Student: The target is a toprim domain-containing protein from Nostoc, with this sequence: MYLGSIPKRREGWFYFHLGGQPTDPVEKVVLLKSPIDAVSFAMLEYQLRGDVPPNRTLYMALDNPKSLPVEQLQHIPNLQVAFDSDDEGNAAARVVKELLPQSKRLKCKADDWNQQLIDYLKQKKQQLRQEQDLSL

The starting minibinder is: WDFEEDLAGLSPRQRVLVLEAALKILELAYQQWDDEGQKEALERLREELSRYYRAAVATVERMARRERE

Folding the sequences together gives this model.
Amino acid sequence: MYLGSIPKRREGWFYFHLGGQPTDPVEKVVLLKSPIDAVSFAMLEYQLRGDVPPNRTLYMALDNPKSLPVEQLQHIPNLQVAFDSDDEGNAAARVVKELLPQSKRLKCKADDWNQQLIDYLKQKKQQLRQEQDLSL
Amino acid sequence: WDFEEDLAGLSPRQRVLVLEAALKILELAYQQWDDEGQKEALERLREELSRYYRAAVATVERMARRERE
């Protein structure tokens, strides 16, 4: 799915794809607040799965819910709304739910997906150090 | 896009971890590129994150040197 001309060029949104083949239809979309959150979320999924997603997945960063490409997203069967778990993110998720009722709210355990990735990577790094210490 | 806000709460060592991960994801996404209109945006993000990464690495190296003194 191509979204390059749907919003106005000045409205500022960013996306990338992972998984499947470049020609596959997009089956999953994850909406996030910023490019850093989007790459953090994607890395967390990559680390937990051990690979890119099995189906073609679009990760999209949106500053403004009004920039949401509703006509293109209404056909996506797995639409996840992964904004921050604060009041602003929850309000933005409600706006998306009103426009796209199939959307599902996905809240992170940490303050945001960036922090959740940091926590995961620190734990993984500590495990590697313990393994090295035992082998000495 | 306000990358400094996203990074501001992170220590230099935490920034190295996050930015390494981000750059790896962007490399994977670039290999699966199917929209020439987004290629320039992805390259711009990669370049900006690379600058933050190099700055964070330099800071970590300075901290390590001072800890040895």
């Amino acid at each position: 799915m191509y979204l390059g001309s749907i919003p106005k060029r000045r409205e500022g949104w960013f996306y990338f794809h992972l998984g499947g083949q470049p020609t596959d239809p997009v089956e999953k979309v994850v909406l996030l607040k910023s490019p850093i959150d989007a790459v953090s979320f994607a890395m967390l999924e990559y680390q937990l799965r051990g690979d890119v997603p099995p189906n073609r997945t679009l990760y999209m960063a949106l500053d403004n819910p009004k920039s949401l490409p509703v006509e293109q997203l209404q056909h996506i069967p797995n639409l996840q709304v992964a904004f921050d778990s604060d009041d602003e993110g929850n309000a933005a998720a409600r706006v998306v739910k009103e426009l796209l009722p199939q959307s599902k709210r996905l809240k992170c355990k940490a303050d945001d997906w960036n922090q959740q990735l940091i926590d995961y990577l620190k734990q993984k790094k500590q495990q590697l150090r313990q393994e090295q210490d035992l082998s000495l | 896009w306000d990358f400094e806000e996203d990074l501001a709460g992170l220590s230099p060592r935490q920034r190295v971890l996050v930015l390494e991960a981000a750059l790896k994801i962007l490399e994977l996404a670039y290999q699966q590129w199917d929209d020439e209109g987004q290629k320039e945006a992805l390259e711009r993000l990669r370049e900006e994150l690379s600058r933050y990464y190099r700055a964070a690495v330099a800071t970590v190296e300075r901290m390590a040197r001072r800890e040895r003194e």

Tutor: Every structure and outcome here is predicted, and none comes from a measurement.

Student: The first step is Ala21Gly, in the binder's second helix, where alanine only grazes the target's Met43. What happens?

Tutor: Predicted affinity is higher, so this becomes the parent sequence, the one that new mutations build on. Glycine also just grazes Met43. Elsewhere, binder Trp1 gains contact with target Gly12, while binder Leu10 leaves target Ile118. These contacts don't clearly explain the gain.

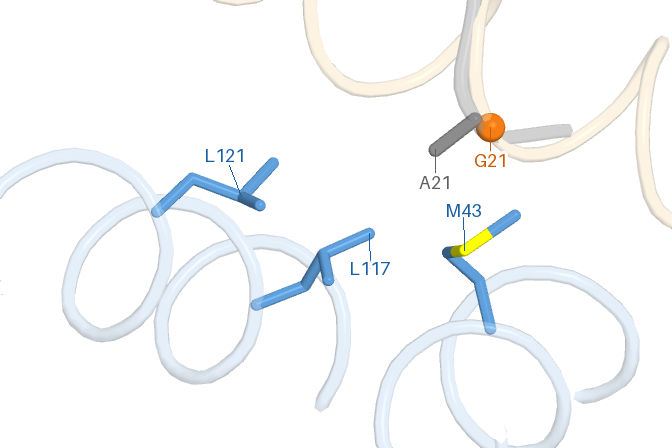
Ala21Gly, with the old side chain in gray, the new residue in orange, and target Met43, Leu117 and Leu121 in blue. Here and below, any dashes link polar atoms that lie close in one sampled model; only those that persist from model to model count as bonds in the text.

Student: What about Ile25Leu + Leu28His + Ala29Glu, along the same helix? Ile25 lies against the target's Phe16, Leu18, Val39, Ala42 and Met43, Leu28 against its Tyr46, and Ala29 against its Phe16.

Tutor: That scores far below the parent sequence, and the binder can't be placed reliably. Putting polar or charged groups against a hydrophobic surface may be costly, but no single mutation can be blamed.

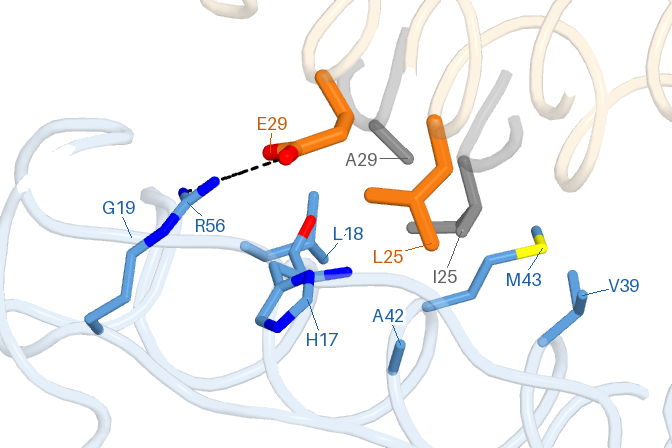
Ile25Leu and Ala29Glu, with target residues including Leu18, Val39, Ala42 and Met43.

Student: Next is Val18Lys + Gly21Gln + Leu28Ala, also in helix 2. Val18 touches the target's Asn114 and Ile118, Gly21 skims its Met43, and Leu28 rests on its Tyr46.

Tutor: The combination is computed to be strongly unfavorable. The binder shifts: Lys18 forms a salt bridge with target Asp112, Gln21 meets target Ile118, and Ala28 hardly reaches target Met43. Binder Lys24 also loses the target's Met43 and Tyr46. The new contacts probably don't make up for the lost packing.

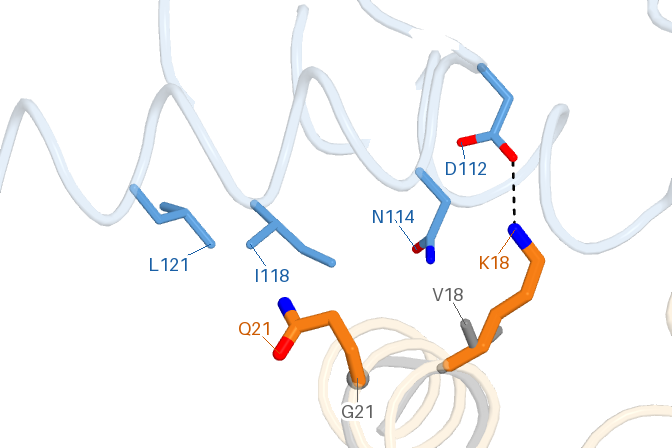
Val18Lys and Gly21Gln near target Asp112, Asn114 and Ile118, with the old binder overlaid on the new pose.

Student: How does Ala22Ile fare? This helix 2 alanine sits against target Val39.

Tutor: It comes out far behind in the prediction. Isoleucine reaches target Ile36 as well as Val39, but binder Gln14 and Lys24 lose target Ile118 and Met43, respectively. A side chain that branches so near the backbone may fit poorly here and nudge the helix.

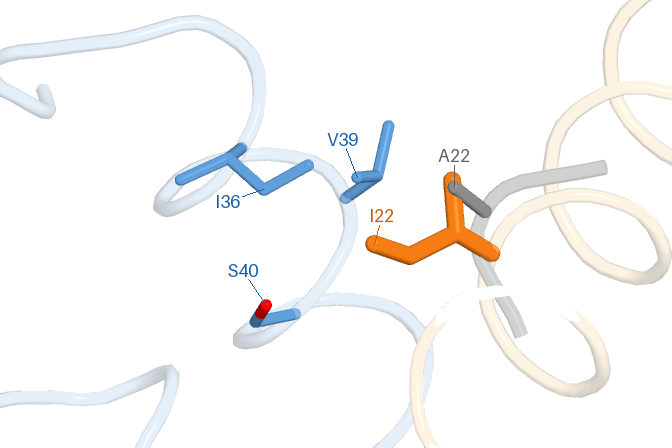
Ala22Ile beside target Ile36, Val39 and Ser40.

Student: And Leu7Met + Ile25Asn + Asp35Thr? Leu7, in helix 1, brushes target Ile36. Ile25 covers the hydrophobic patch around target Val39, and Asp35, in a loop, lightly touches target Gly4 and Ser5.

Tutor: Predicted affinity is much lower, with no dependable pose. Asparagine is a plausible culprit, since burying an amide without hydrogen-bond partners is costly, but this step doesn't isolate it.

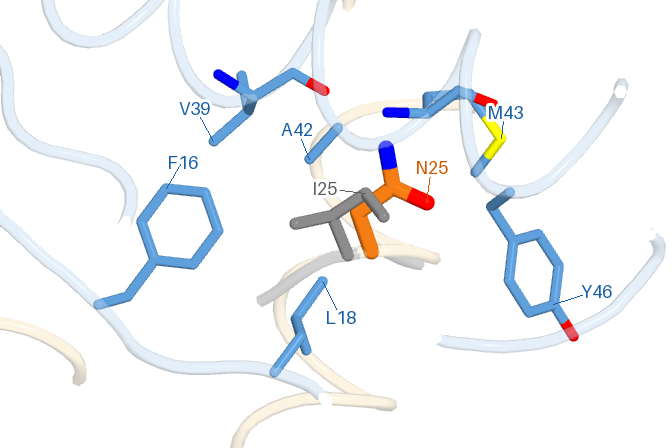
Ile25Asn overlaid on the earlier pose, among target Phe16, Val39, Ala42 and Met43.

Student: Val18Met replaces the valine that touches target Asn114 and Ile118. Does a longer side chain matter?

Tutor: It scores about level with the parent sequence, so valine stays. Methionine keeps both contacts and adds target Ile36. Perhaps the cost of ordering a flexible side chain offsets the extra packing.

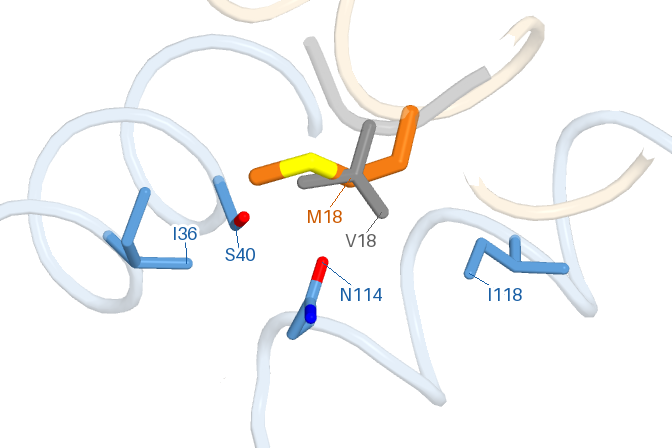
Val18Met with target Ile36, Ser40, Asn114 and Ile118.

Student: What does Asp6Ala do, in helix 1, where aspartate leans on target Ile36?

Tutor: Predicted affinity hardly moves, and the mutation isn't kept. Alanine makes only glancing contact with target Ile36 and Asn114, which suggests that the aspartate side chain contributes little overall.

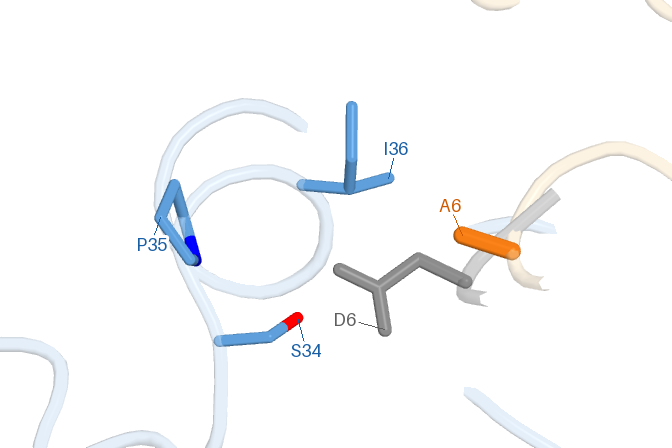
Asp6Ala near target Ser34, Pro35 and Ile36.

Student: Leu28Tyr puts an aromatic ring where leucine meets target Tyr46. What is the result?

Tutor: It is computed to be roughly neutral, and leucine remains. The new tyrosine hydrogen-bonds to target Tyr46 and lies against both that ring and target Val52. Such a bond may simply replace one with water, for little net gain.

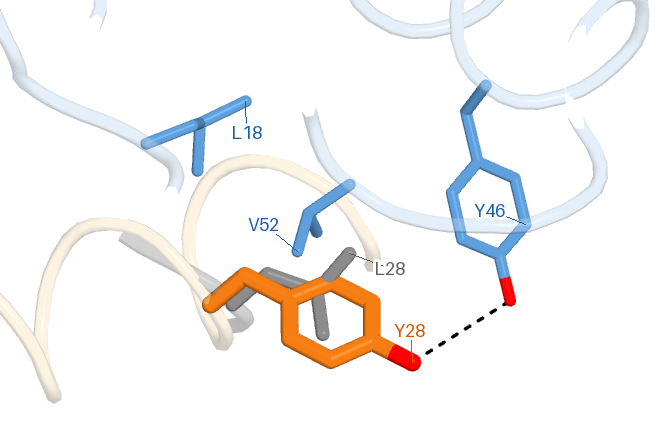
Leu28Tyr with target Leu18, Tyr46 and Val52.

Student: Now Gly21Thr + Ala29Tyr + Gln32Trp, all in helix 2. Gly21 grazes target Met43, and Ala29 touches target Phe16. Gln32 contacts the target's Leu18, hydrogen-bonds to the backbone of its Gly19, and makes a backbone hydrogen bond to its Arg56.

Tutor: This falls far behind in the prediction, and no trustworthy pose emerges. All three residues grow, so crowding is a reasonable guess, though their effects can't be separated.

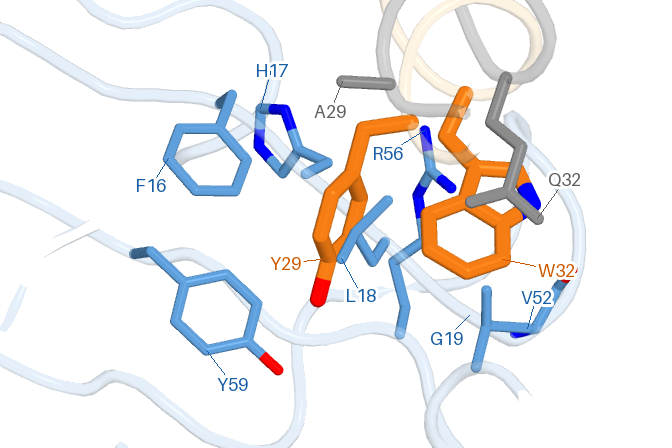
Gln32Trp and Ala29Tyr overlaid on the earlier pose, near target Phe16, Leu18, Gly19 and Arg56.

Student: What of Asp35Tyr, at the loop position that just reaches target Gly4 and Ser5?

Tutor: The prediction is essentially a tie, leaving the parent sequence as it is. Tyrosine finds no lasting contact with the target, so its ring probably has little to add here.

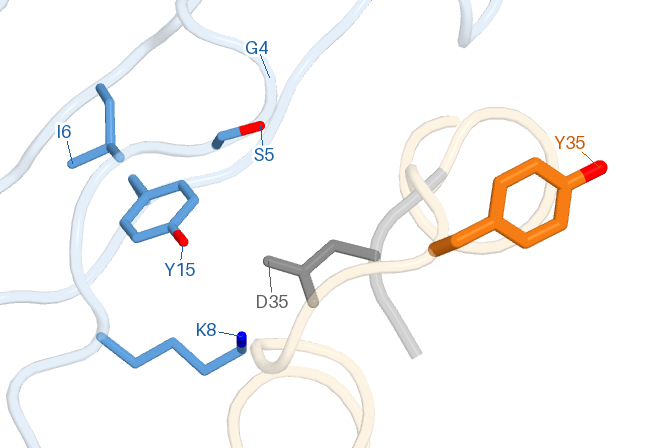
Asp35Tyr with target residues including Gly4, Ser5 and Tyr15.

Student: Ala22His returns to the alanine against target Val39. How does it compare?

Tutor: It scores above the parent sequence and is carried forward. Histidine fits against target Ile36, Val39 and Ser40, and hydrogen-bonds to that serine. Binder Asp6 also gains a backbone hydrogen bond to target Asn114, and binder Leu17 reaches target Leu121. A flat ring with polar nitrogens seems to suit this partly polar site in a way isoleucine doesn't.

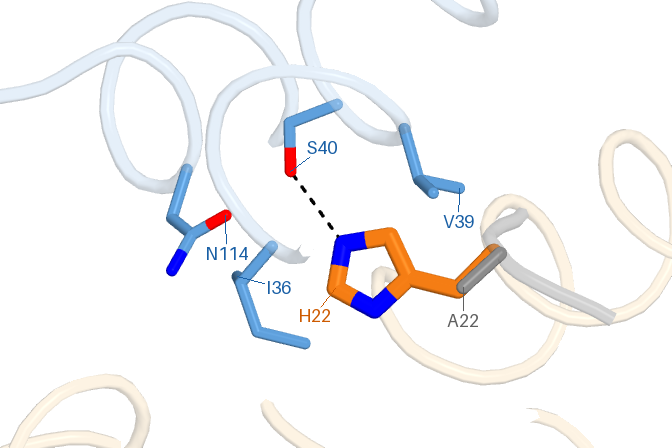
Ala22His among target Ile36, Val39, Ser40 and Asn114.

Student: Then comes Ile25Pro. The isoleucine now touches target Phe16, Val39, Ala42, Met43 and Tyr46.

Tutor: Predicted affinity is about the same, and isoleucine is retained. Proline keeps only Ala42 and Met43 of those partners, while binder Leu26 picks up target Val39. That may partly compensate, but proline usually strains a helix, and the contacts don't fully explain the tolerance.

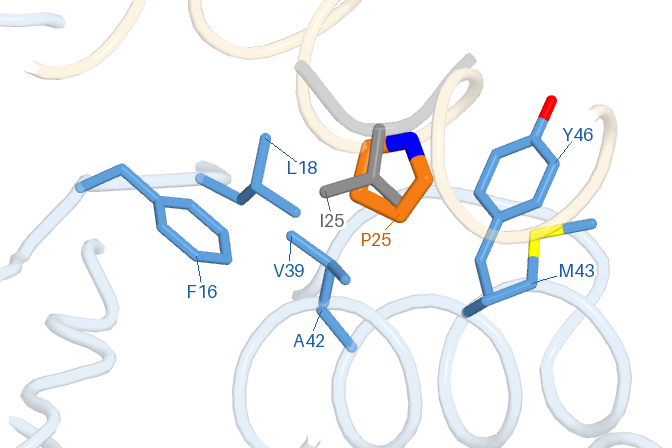
Ile25Pro with target Phe16, Val39, Ala42, Met43 and Tyr46.

Student: His22Phe exchanges one ring for another. Histidine contacts target Ile36, Val39 and Ser40, with a hydrogen bond to the serine. What follows?

Tutor: The swap is computed to be unfavorable. Phenylalanine touches the same three residues and adds target Leu117, but it can't form the hydrogen bond. Binder Trp1 loses contacts too. Histidine's advantage therefore seems to involve polarity as well as shape.

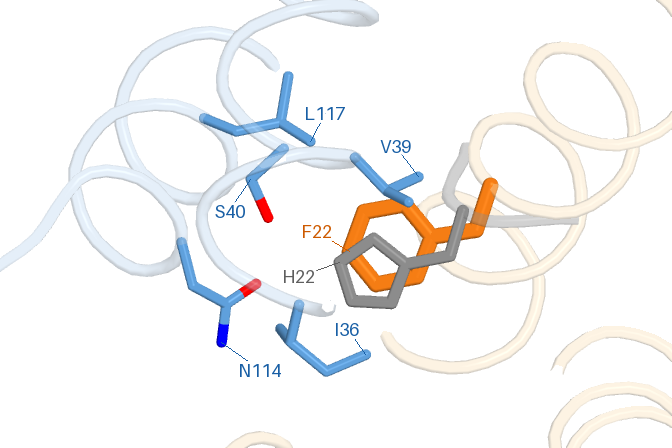
His22Phe beside target Ile36, Val39, Ser40 and Leu117.

Student: How about Val18Ile? In the current parent sequence, valine rests against target Leu117 and Ile118.

Tutor: It comes out about even in the prediction and isn't adopted. Isoleucine holds both contacts and adds target Asn114, while binder Gln38 loses a hydrogen bond to target His17. Together with the methionine result, this suggests that several hydrophobic side chains serve equally well.

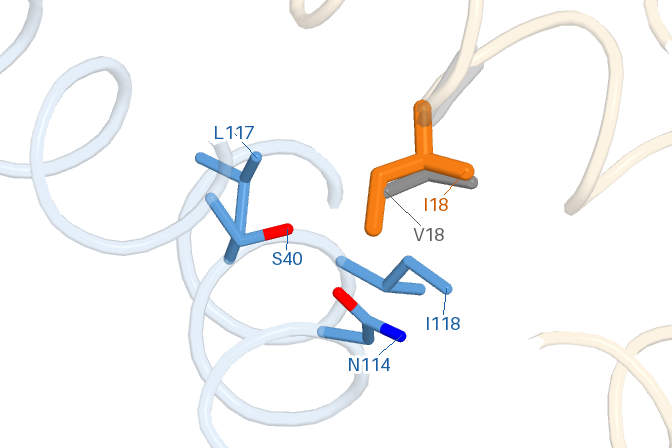
Val18Ile near target Asn114, Leu117 and Ile118.

Student: What happens with Arg13Glu + Gln32Val + Glu69Gln? Neither Arg13, in helix 2, nor Glu69, at the binder's end, steadily contacts the target. Gln32 still touches target Leu18 and has its hydrogen bonds to target Gly19 and Arg56.

Tutor: Predicted affinity is higher, and all three mutations enter the parent sequence. Val32 keeps only the backbone hydrogen bond to Arg56, while Glu13 and Gln69 find no steady partner. Binder Trp1 now lies against target Lys33, but loses its hydrogen bond there and its contacts with target Trp13 and Phe14. None of this readily explains the gain, and no one mutation can take the credit.

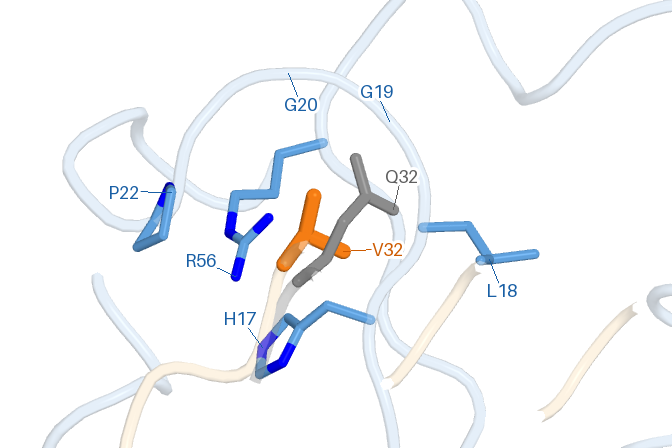
Gln32Val with target Leu18, Gly19, Pro22 and Arg56.

Student: Leu49Met is in helix 3, where leucine sits against target Ile36. How does it do?

Tutor: It scores below the parent sequence. Methionine scarcely reaches Ile36, and binder Phe3 loses target Pro35. Leucine's branched shape may support this hydrophobic cluster better than a flexible chain does.

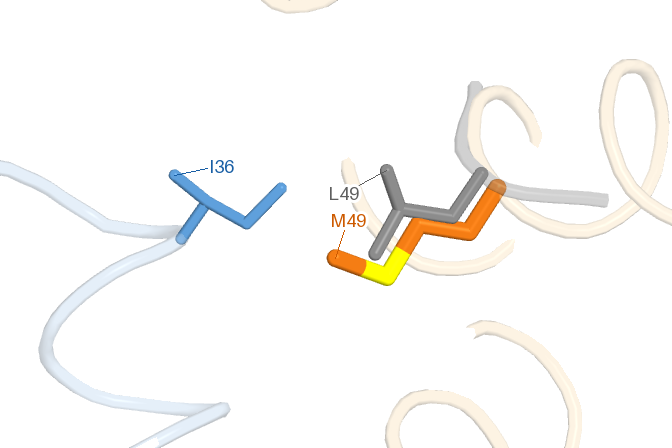
Leu49Met beside target Ile36.

Student: And Gln14Gly, early in helix 2? The glutamine only brushes target Ile118 and Lys122.

Tutor: That comes out behind in the prediction. Glycine retains just a faint contact with Ile118. With so little contact to lose, the cost may come from glycine loosening this part of the helix.

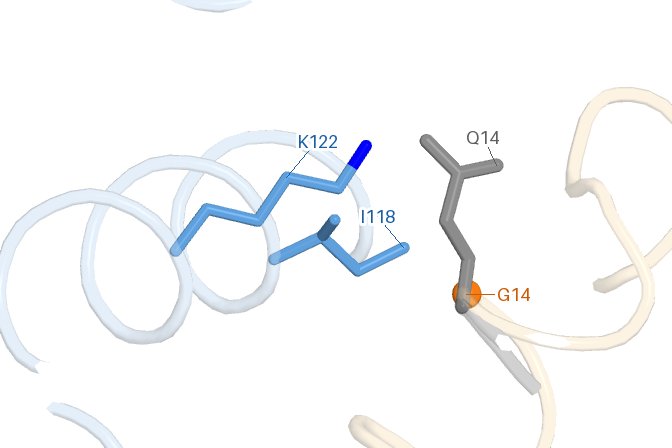
Gln14Gly near target Ile118 and Lys122.

Student: Which design is best overall?

Tutor: The one carrying Arg13Glu + Ala21Gly + Ala22His + Gln32Val + Glu69Gln. It scores far above the starting design, and its interface is predicted with confidence.

Its sequence is: WDFEEDLAGLSPEQRVLVLEGHLKILELAYQVWDDEGQKEALERLREELSRYYRAAVATVERMARRERQ

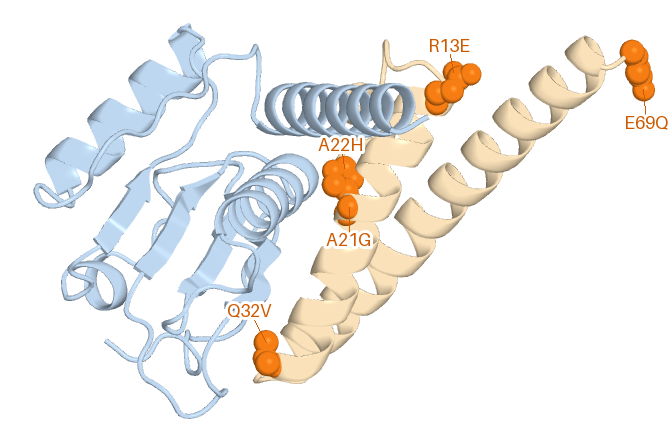
The whole final complex, with the target in pale blue, the binder in pale orange, and side chains that differ from the start as orange spheres.

Student: So what does this target want from a binder?

Tutor: The predictions favor a mostly hydrophobic face with a well-placed polar ring. Binder His22 lies against the target's Ile36 and Val39 and, in the final model, hydrogen-bonds to its Ser40 and Asn114. Next to it, glycine is preferred to alanine at binder position 21.

Along the same helix, Ile25 covers the target's Phe16, Val39, Ala42, Met43 and Tyr46, although proline is tolerated. Binder position 18 accepts valine, isoleucine or methionine against target Ile118, and position 28 accepts leucine or tyrosine against target Tyr46. Position 32 holds target Arg56 through a backbone hydrogen bond, with either glutamine or valine. Binder Trp1, Phe3 and Leu49 gather around target Pro35 and Ile36. The two aromatics are untested, but leucine is favored over methionine at 49.

The predictions disfavor isoleucine or phenylalanine at binder position 22 and glycine at 14. They also disfavor combinations that put polar or charged residues on the hydrophobic face, or that enlarge positions 21, 29 and 32 together. Extra contacts alone often leave predicted affinity unchanged, so look for a match in both shape and polarity.